# Binder side chains on the sheet of an archaeal S-adenosylmethionine decarboxylase

A lone tryptophan, flanked by phenylalanine, tyrosine and aspartate, marks the binding site on the β-sheet of the target, an archaeal S-adenosylmethionine decarboxylase proenzyme. The binder is a helical protein of 92 residues. All structures and binding effects described here come from computation rather than measurement.

Target sequence: MMVPRGHHIIGEVFADPEVLDDLEFIREVLLEATGIAGLNVLDVKFHKFEPVGVSGIILISESHVAIHTWPEDGYAAIDIFTCGDVEKCWEAYRHIISRMNVKHHIEMEIKRGLIEDEK

Starting binder: DEEKKRRKKLYKKYLDKAKKRMKKAEKEGADKEIIKAIALSPMGSMAANAPGLSKEEKLKLFRKMLEAVEKVKNVEELIKIAEENLDKIYDN

The two are predicted to dock like this:
Amino acid sequence: MMVPRGHHIIGEVFADPEVLDDLEFIREVLLEATGIAGLNVLDVKFHKFEPVGVSGIILISESHVAIHTWPEDGYAAIDIFTCGDVEKCWEAYRHIISRMNVKHHIEMEIKRGLIEDEK
Amino acid sequence: DEEKKRRKKLYKKYLDKAKKRMKKAEKEGADKEIIKAIALSPMGSMAANAPGLSKEEKLKLFRKMLEAVEKVKNVEELIKIAEENLDKIYDN
């Protein structure tokens, strides 16, 4: 018997500083990714740092998509947690990587609640 | 041994960047969800890449971090939690 499980994708990505400092573009990309994943957005919160940097989170029921950028290092951390279909979680991640023209990325998946759900 | 020291140094830099970001976010009046998300980013990365832990041990570690973050009320306690986890992962 399959019970909904939580999945956490943790990504470290490298991209052009100009892209990483563009709050409106990053917001657009993350919202697109939630749409592709079929996630029902509850709230969207972004903060633009001075002189550079963006942090954002999209709240979805018991899920989220978050990003934190350090344009000065060409680096961003991406965190996608979902209780839904894990493949849609990966689809969302791949969309973000493609739209932001990511040059290099390293990611890890952590399953949440797997053992408890199987009992 | 030299690799473990190198990894700790890298995560310490990442944690220092996140600490500055959390303090700046608080000063700039960012939503508290933003501040919590900043704290979790390096913690998640540290748990996912913790040397010598099984997949299940990494999940348990990250779950403890999530629980701790939800209980704290201020940036200083969030920073302390992150620093303690860095030390636990790489000094033990």
């Amino acid at each position: 018997m399959m019970v909904p499980r939580g999945h956490h994708i943790i990504g470290e990505v490298f991209a052009d500083p100009e892209v990483l400092d563009d709050l409106e573009f990053i917001r657009e990309v993350l919202l697109e990714a939630t749409g592709i994943a079929g996630l029902n957005v509850l709230d969207v919160k972004f903060h633009k740092f001075e002189p550079v940097g963006v942090s954002g989170i999209i709240l979805i029921s018991e899920s989220h998509v978050a990003i934190h950028t350090w344009p000065e290092d060409g680096y961003a951390a991406i965190d996608i947690f979902t209780c839904g279909d894990v493949e849609k979680c990966w689809e969302a991640y791949r969309h973000i990587i493609s739209r932001m023209n990511v040059k290099h990325h390293i990611e890890m998946e952590i399953k949440r609640g797997l053992i408890e759900d199987e009992k | 041994d030299e690799e473990k020291k190198r990894r700790k140094k890298l995560y310490k830099k990442y944690l220092d960047k996140a600490k500055k970001r959390m303090k700046k976010a608080e000063k700039e009046g960012a939503d508290k969800e933003i501040i919590k998300a900043i704290a979790l980013s390096p913690m998640g990365s540290m748990a996912a890449n913790a040397p010598g832990l099984s997949k299940e041990e990494k999940l348990k570690l990250f779950r403890k971090m999530l629980e701790a973050v939800e209980k704290v009320k201020n940036v200083e306690e969030l920073i302390k939690i992150a620093e303690e986890n860095l030390d636990k992962i790489y000094d033990n």

Each mutant is built from and compared with the reference, the best design so far. Swaps are always in the binder, and target residues are identified as such.

## Helix 1 and the face of the sheet

Swapping lysine 17 to glutamate, lysine 24 to glutamine, alanine 30 to serine and serine 45 to phenylalanine is expected to weaken binding. In the reference, Lys17 forms a salt bridge with target Asp73, and Ser45 hydrogen-bonds to target Glu12. Charge reversal and the loss of a hydroxyl could spoil both pairings, but the mutant has no reliable pose to confirm this.

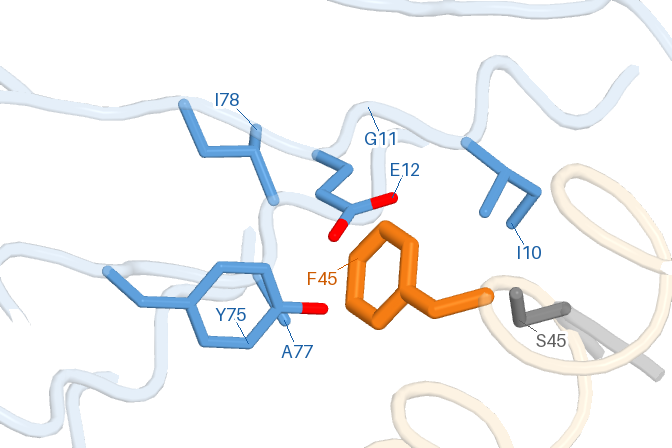
Serine 45 to phenylalanine near target Glu12, Tyr75 and Ala77, with the old side chain gray, the new one orange and target residues blue. Only one of the repeated predictions is pictured each time, with dashes for its possible hydrogen bonds; the text follows the consensus of the predictions, so the two can differ.

With arginine 21 to valine, serine 41 to alanine, arginine 63 to glutamate and leucine 66 to tyrosine in place, predicted binding falls. Arg21 lies against target Phe49 and Trp70 and hydrogen-bonds to target Ser55 and the Thr69 backbone. Valine keeps only the phenylalanine contact, and the binder shifts. Losing this polar anchor plausibly outweighs new contacts such as that of Glu63 with target Arg112.

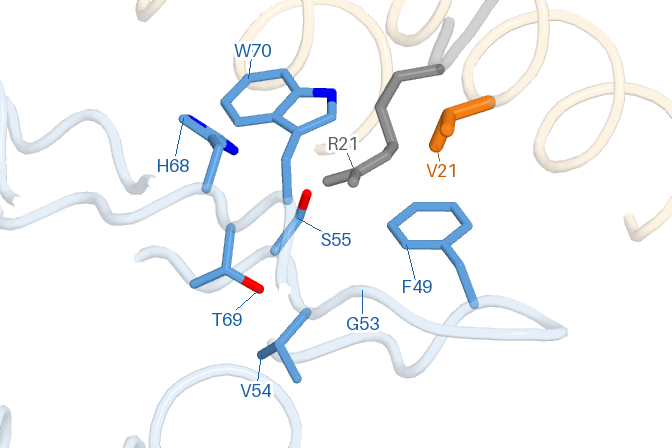
Arginine 21 to valine, with target Phe49, Ser55, Thr69 and Trp70.

The computed effect of alanine 25 to lysine, isoleucine 38 to threonine, glycine 44 to tyrosine and arginine 63 to threonine is a large loss of affinity. No dependable complex emerges. Ala25 normally rests on target Phe49, Ile38 covers target Ser55 and His68, and Gly44 grazes target Ile10. Crowding at the small positions or poorer nonpolar packing at 38 may be responsible.

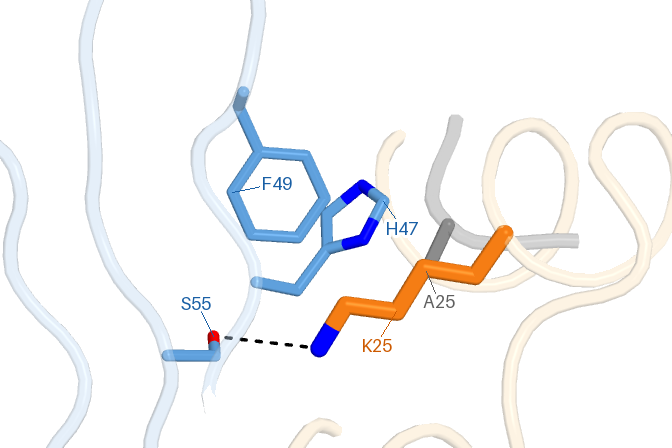
Alanine 25 to lysine, with target His47, Phe49 and Ser55.

Together, lysine 17 to alanine, alanine 25 to tryptophan, glutamate 28 to glycine and alanine 37 to serine are predicted to weaken binding. In a shifted pose, Trp25 meets target Lys45, His47 and Ser55, while Ser37 hydrogen-bonds to target His68 and Asp79. These gains apparently fail to repay losses that include the salt bridge from position 17 and the hydrogen bond from Glu28 to target His47.

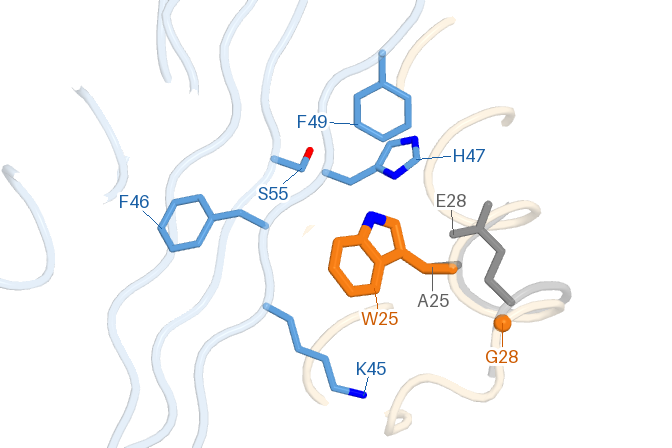
Alanine 25 to tryptophan and glutamate 28 to glycine near target Lys45, His47 and Phe49, with the old binder overlaid on the new pose.

With alanine 25 to aspartate, asparagine 49 to aspartate, phenylalanine 62 to methionine and arginine 63 to proline, modelled binding drops sharply. The binder cannot be placed with confidence. Possible causes include a charge against target Phe49, loss of the Phe62 ring from target His8, and proline disrupting helix 3.

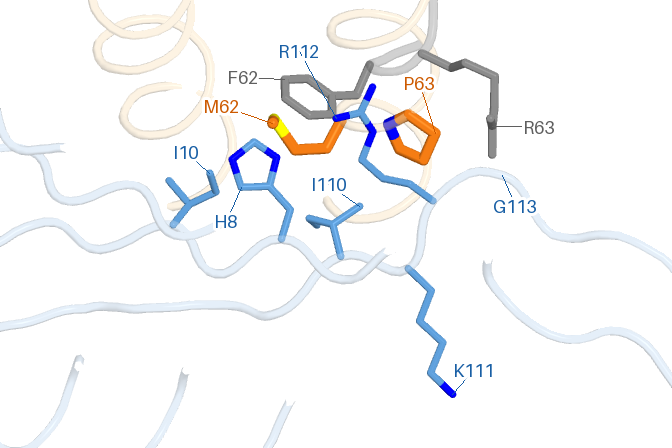
Phenylalanine 62 to methionine and arginine 63 to proline, with target His8, Ile110 and Arg112.

Changing tyrosine 14 to alanine, lysine 17 to tyrosine, aspartate 31 to asparagine and isoleucine 38 to arginine greatly lowers predicted affinity. The swaps remove a ring from target Trp70 and Tyr75, neutralize the partners of target Asp73 and Lys45, and put a long cation beside target His68. Any of these could matter, and the mutant's pose is unresolved.

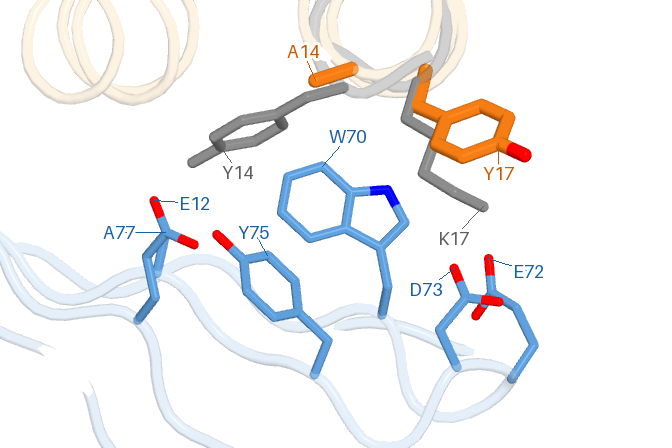
Lysine 17 to tyrosine and tyrosine 14 to alanine, overlaid on the reference pose near target Trp70, Asp73 and Tyr75.

## Around target Trp70 and Phe46

Lysine 17 to arginine alone is expected to strengthen binding, and this mutant becomes the reference. Arginine keeps the contact with target Trp70 and the salt bridge to target Asp73, while Tyr14 gains packing against target Glu12. The flat guanidinium group may suit a neighboring ring and carboxylate better than lysine's amine does.

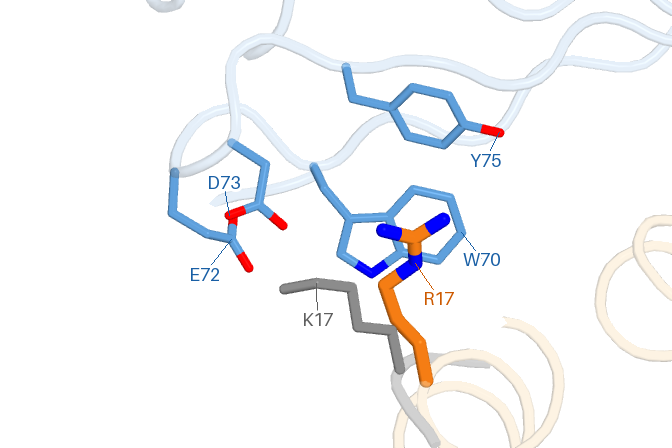
Lysine 17 to arginine, with target Trp70, Asp73 and Tyr75.

With arginine 17 to alanine, arginine 21 to glycine, alanine 30 to leucine and phenylalanine 62 to tyrosine in place, computed binding falls steeply. No trustworthy pose remains. Both arginines that meet target Trp70 are gone, along with their polar bonds, and glycine may also loosen helix 1.

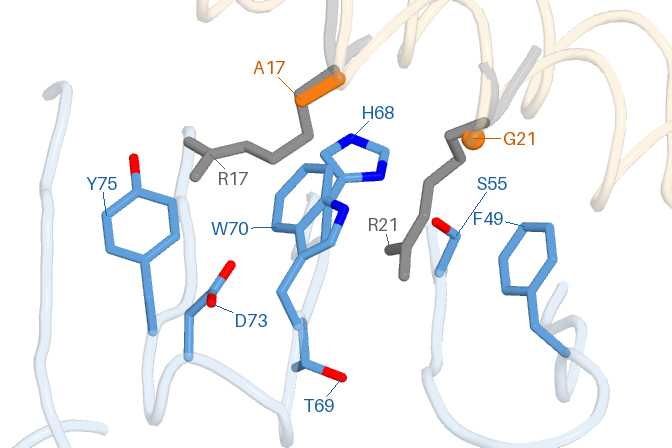
Arginine 21 to glycine and arginine 17 to alanine, overlaid on the reference pose near target Phe49, Trp70 and Asp73.

The effect of isoleucine 34 to threonine is a large drop in predicted affinity. Ile34, on helix 2, sits against target Lys45, Phe46, Ser55 and Gly56, and this swap alone leaves the binder's placement uncertain. Threonine is similarly branched but smaller and polar, which suggests that the patch needs nonpolar bulk.

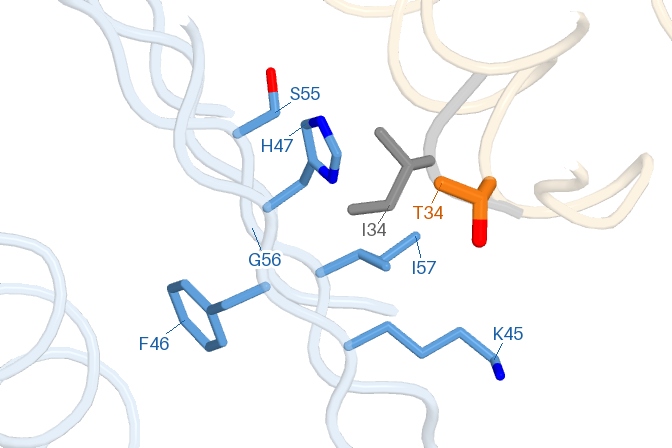
Isoleucine 34 to threonine, with target Lys45, Phe46, Ser55 and Gly56.

## Helix 3 and the margins of the site

Serine 45 to glutamine, arginine 63 to glutamine, leucine 66 to methionine and isoleucine 89 to valine are together predicted to strengthen binding, and all four enter the reference. Whereas Ser45 by now only brushes the target, Gln45 hydrogen-bonds to target Tyr75 and lies against target Met108. Met66 reaches target Phe81, where leucine has no stable contact. These longer side chains are the likeliest contributors, since Gln63 makes only glancing contact and Val89 none that persists, but no swap is tested alone.

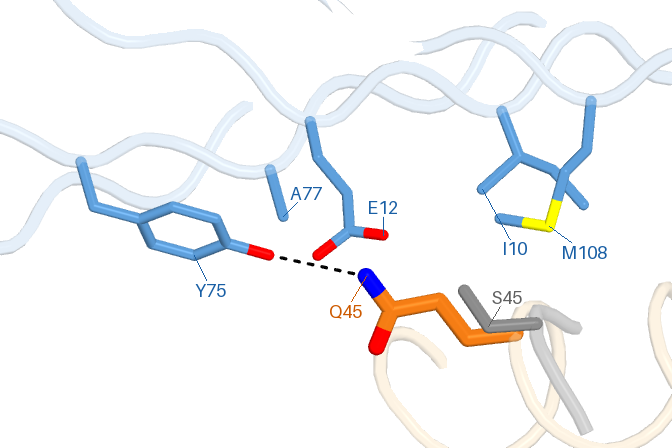
Serine 45 to glutamine, with target Glu12, Tyr75 and Met108.

With tyrosine 11 to phenylalanine, leucine 59 to isoleucine, glutamine 63 to histidine and methionine 66 to lysine, predicted binding stays about level, and the reference stands. Position 59 loses target Ile110, while His63 and Lys66 lean on target Phe81 and Lys66 hydrogen-bonds to target His64 and the Glu62 backbone. Gains and losses may cancel.

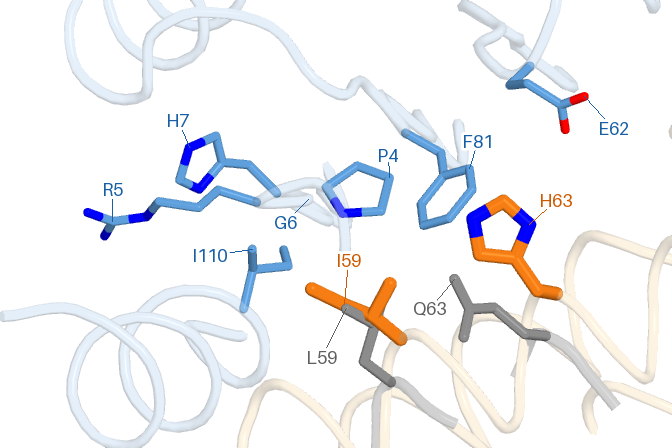
Leucine 59 to isoleucine and glutamine 63 to histidine, with target Gly6, Phe81 and Ile110.

In this binder, glutamate 28 to glutamine leaves computed affinity essentially unchanged and is not adopted here. Both residues touch target Phe49 and hydrogen-bond to target His47 and the Glu50 backbone, so the charge appears dispensable.

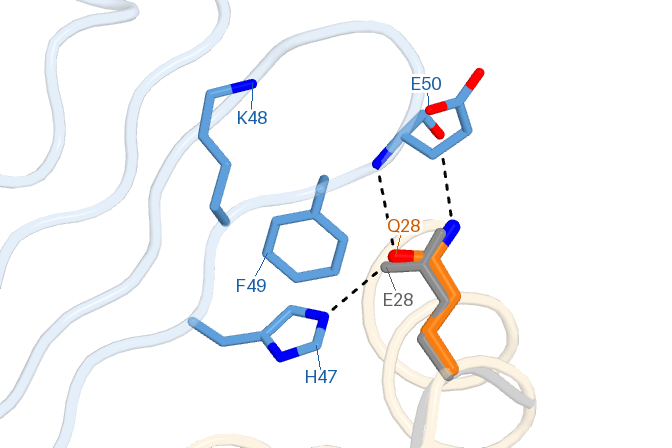
Glutamate 28 to glutamine, with target His47, Phe49 and Glu50.

The expectation is that arginine 17 to leucine, isoleucine 38 to valine, serine 54 to aspartate and leucine 59 to tyrosine weaken binding. Leu17 retains target Trp70 but gives up target Tyr75 and Asp73, and Val38 no longer reaches target Ser55. Tyr59 trades packing against target Gly6, Phe81 and Ile110 for packing and a hydrogen bond with target Arg112, which seems too little to compensate.

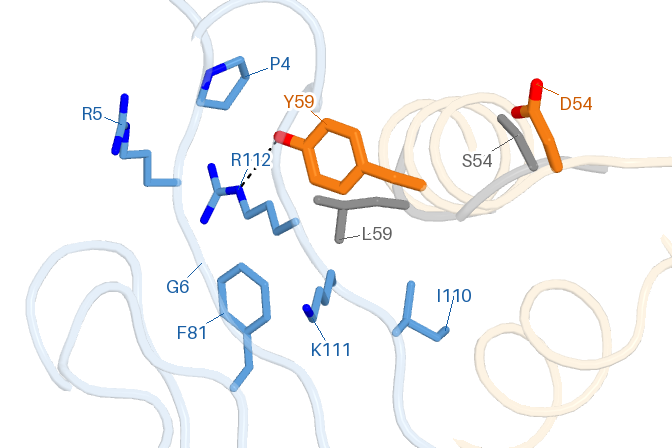
Leucine 59 to tyrosine and serine 54 to aspartate, with target Phe81, Ile110 and Arg112.

With arginine 17 to tyrosine, glutamate 28 to tryptophan, aspartate 31 to glutamate and glutamine 63 to isoleucine in place, modelled binding falls far. Tyrosine cannot form the salt bridge to target Asp73, and tryptophan may crowd target His47 and Phe49. Without a credible pose, the cause remains an inference.

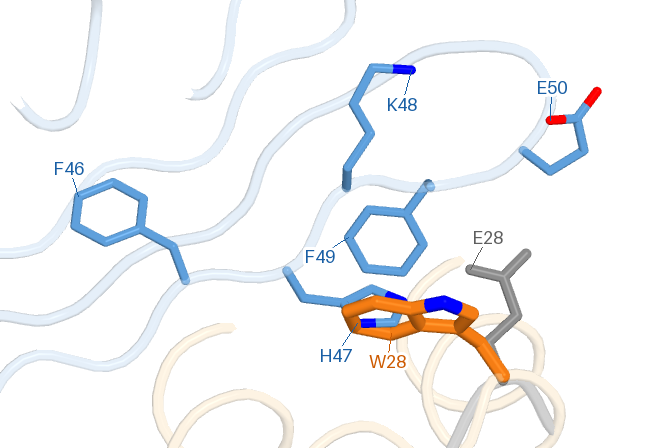
Glutamate 28 to tryptophan, overlaid on the reference pose near target His47, Phe49 and Glu50.

The combined effect of glutamate 28 to glutamine, aspartate 31 to glutamate, lysine 55 to glutamine and phenylalanine 62 to tyrosine is higher predicted affinity, and this mutant becomes the reference. Gln55 hydrogen-bonds to the backbone of target Lys111, a residue that Lys55 only skims. Removing a positive charge there may also help. Glu31 keeps the salt bridge to target Lys45, Tyr62 stays against target His8 and Phe81, and Gln28, neutral on its own, preserves its contacts. The new hydrogen bond is a plausible explanation, though it is not isolated.

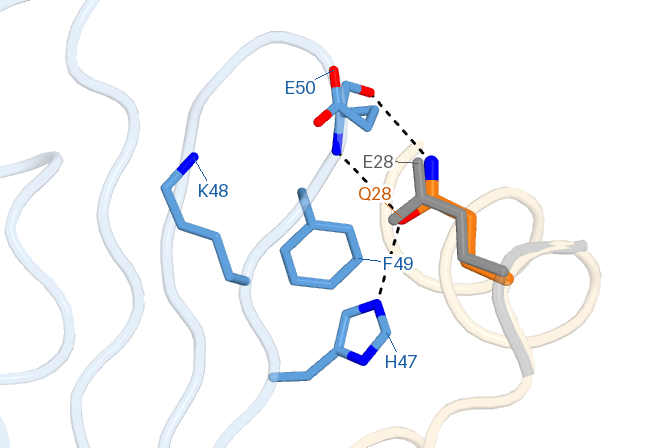
Glutamate 28 to glutamine beside target His47, Lys48, Phe49 and Glu50.

Swapping arginine 17 to valine, arginine 21 to serine, glutamine 45 to arginine and alanine 48 to tryptophan is expected to weaken binding severely. The complex is no longer well defined. Short side chains probably cannot replace the arginines around target Trp70, Arg45 may disturb the bond to target Tyr75, and tryptophan may not fit where Ala48 meets target Met108 and Ile110.

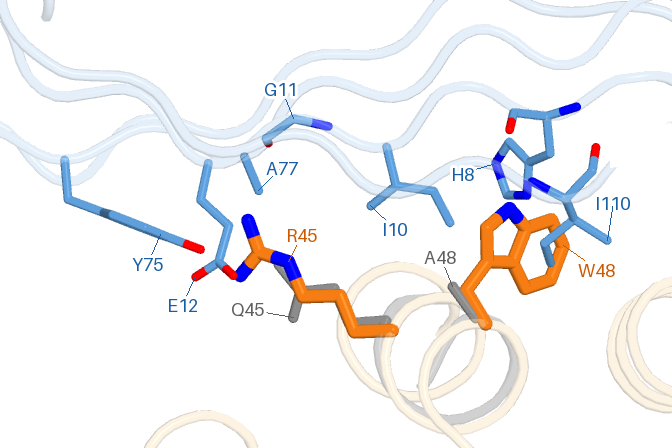
Glutamine 45 to arginine and alanine 48 to tryptophan, overlaid on the reference pose near target Ile10, Tyr75 and Ile110.

## The whole interface

The best design carries Arg17, Gln28, Glu31, Gln45, Gln55, Tyr62, Gln63, Met66 and Val89. Its predicted binding is far better than that of the starting binder, and its interface is modelled with confidence.

Final binder: DEEKKRRKKLYKKYLDRAKKRMKKAEKQGAEKEIIKAIALSPMGQMAANAPGLSQEEKLKLYQKMMEAVEKVKNVEELIKIAEENLDKVYDN

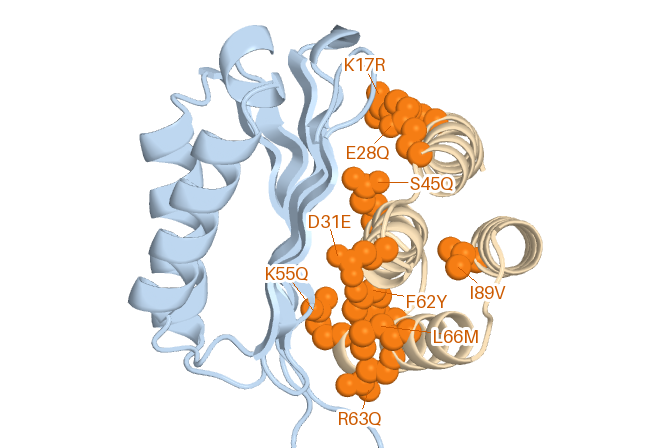
The final complex, with the target pale blue, the binder pale orange and side chains that differ from the start as orange spheres.

The predictions favor two arginines beside target Trp70, with Arg17 pairing with target Asp73 and Arg21 bonding to target Ser55 and Thr69. They also favor nonpolar bulk on the sheet, supplied by Ile34 and Ile38. Single swaps support the choices at 17 and 34, whereas the other preferences are inferred from combinations.

Around this core, the favored binder has glutamate or glutamine at 28, an acid at 31 facing target Lys45, and hydrogen-bonding glutamines at 45 and 55. Leu59, an aromatic ring at 62 and a long side chain at 66 cover target Phe81. The predictions argue against polar residues at 34 or 38, shortening either arginine, adding bulk or charge at Ala25, Gly44 or Ala48, and placing proline in helix 3.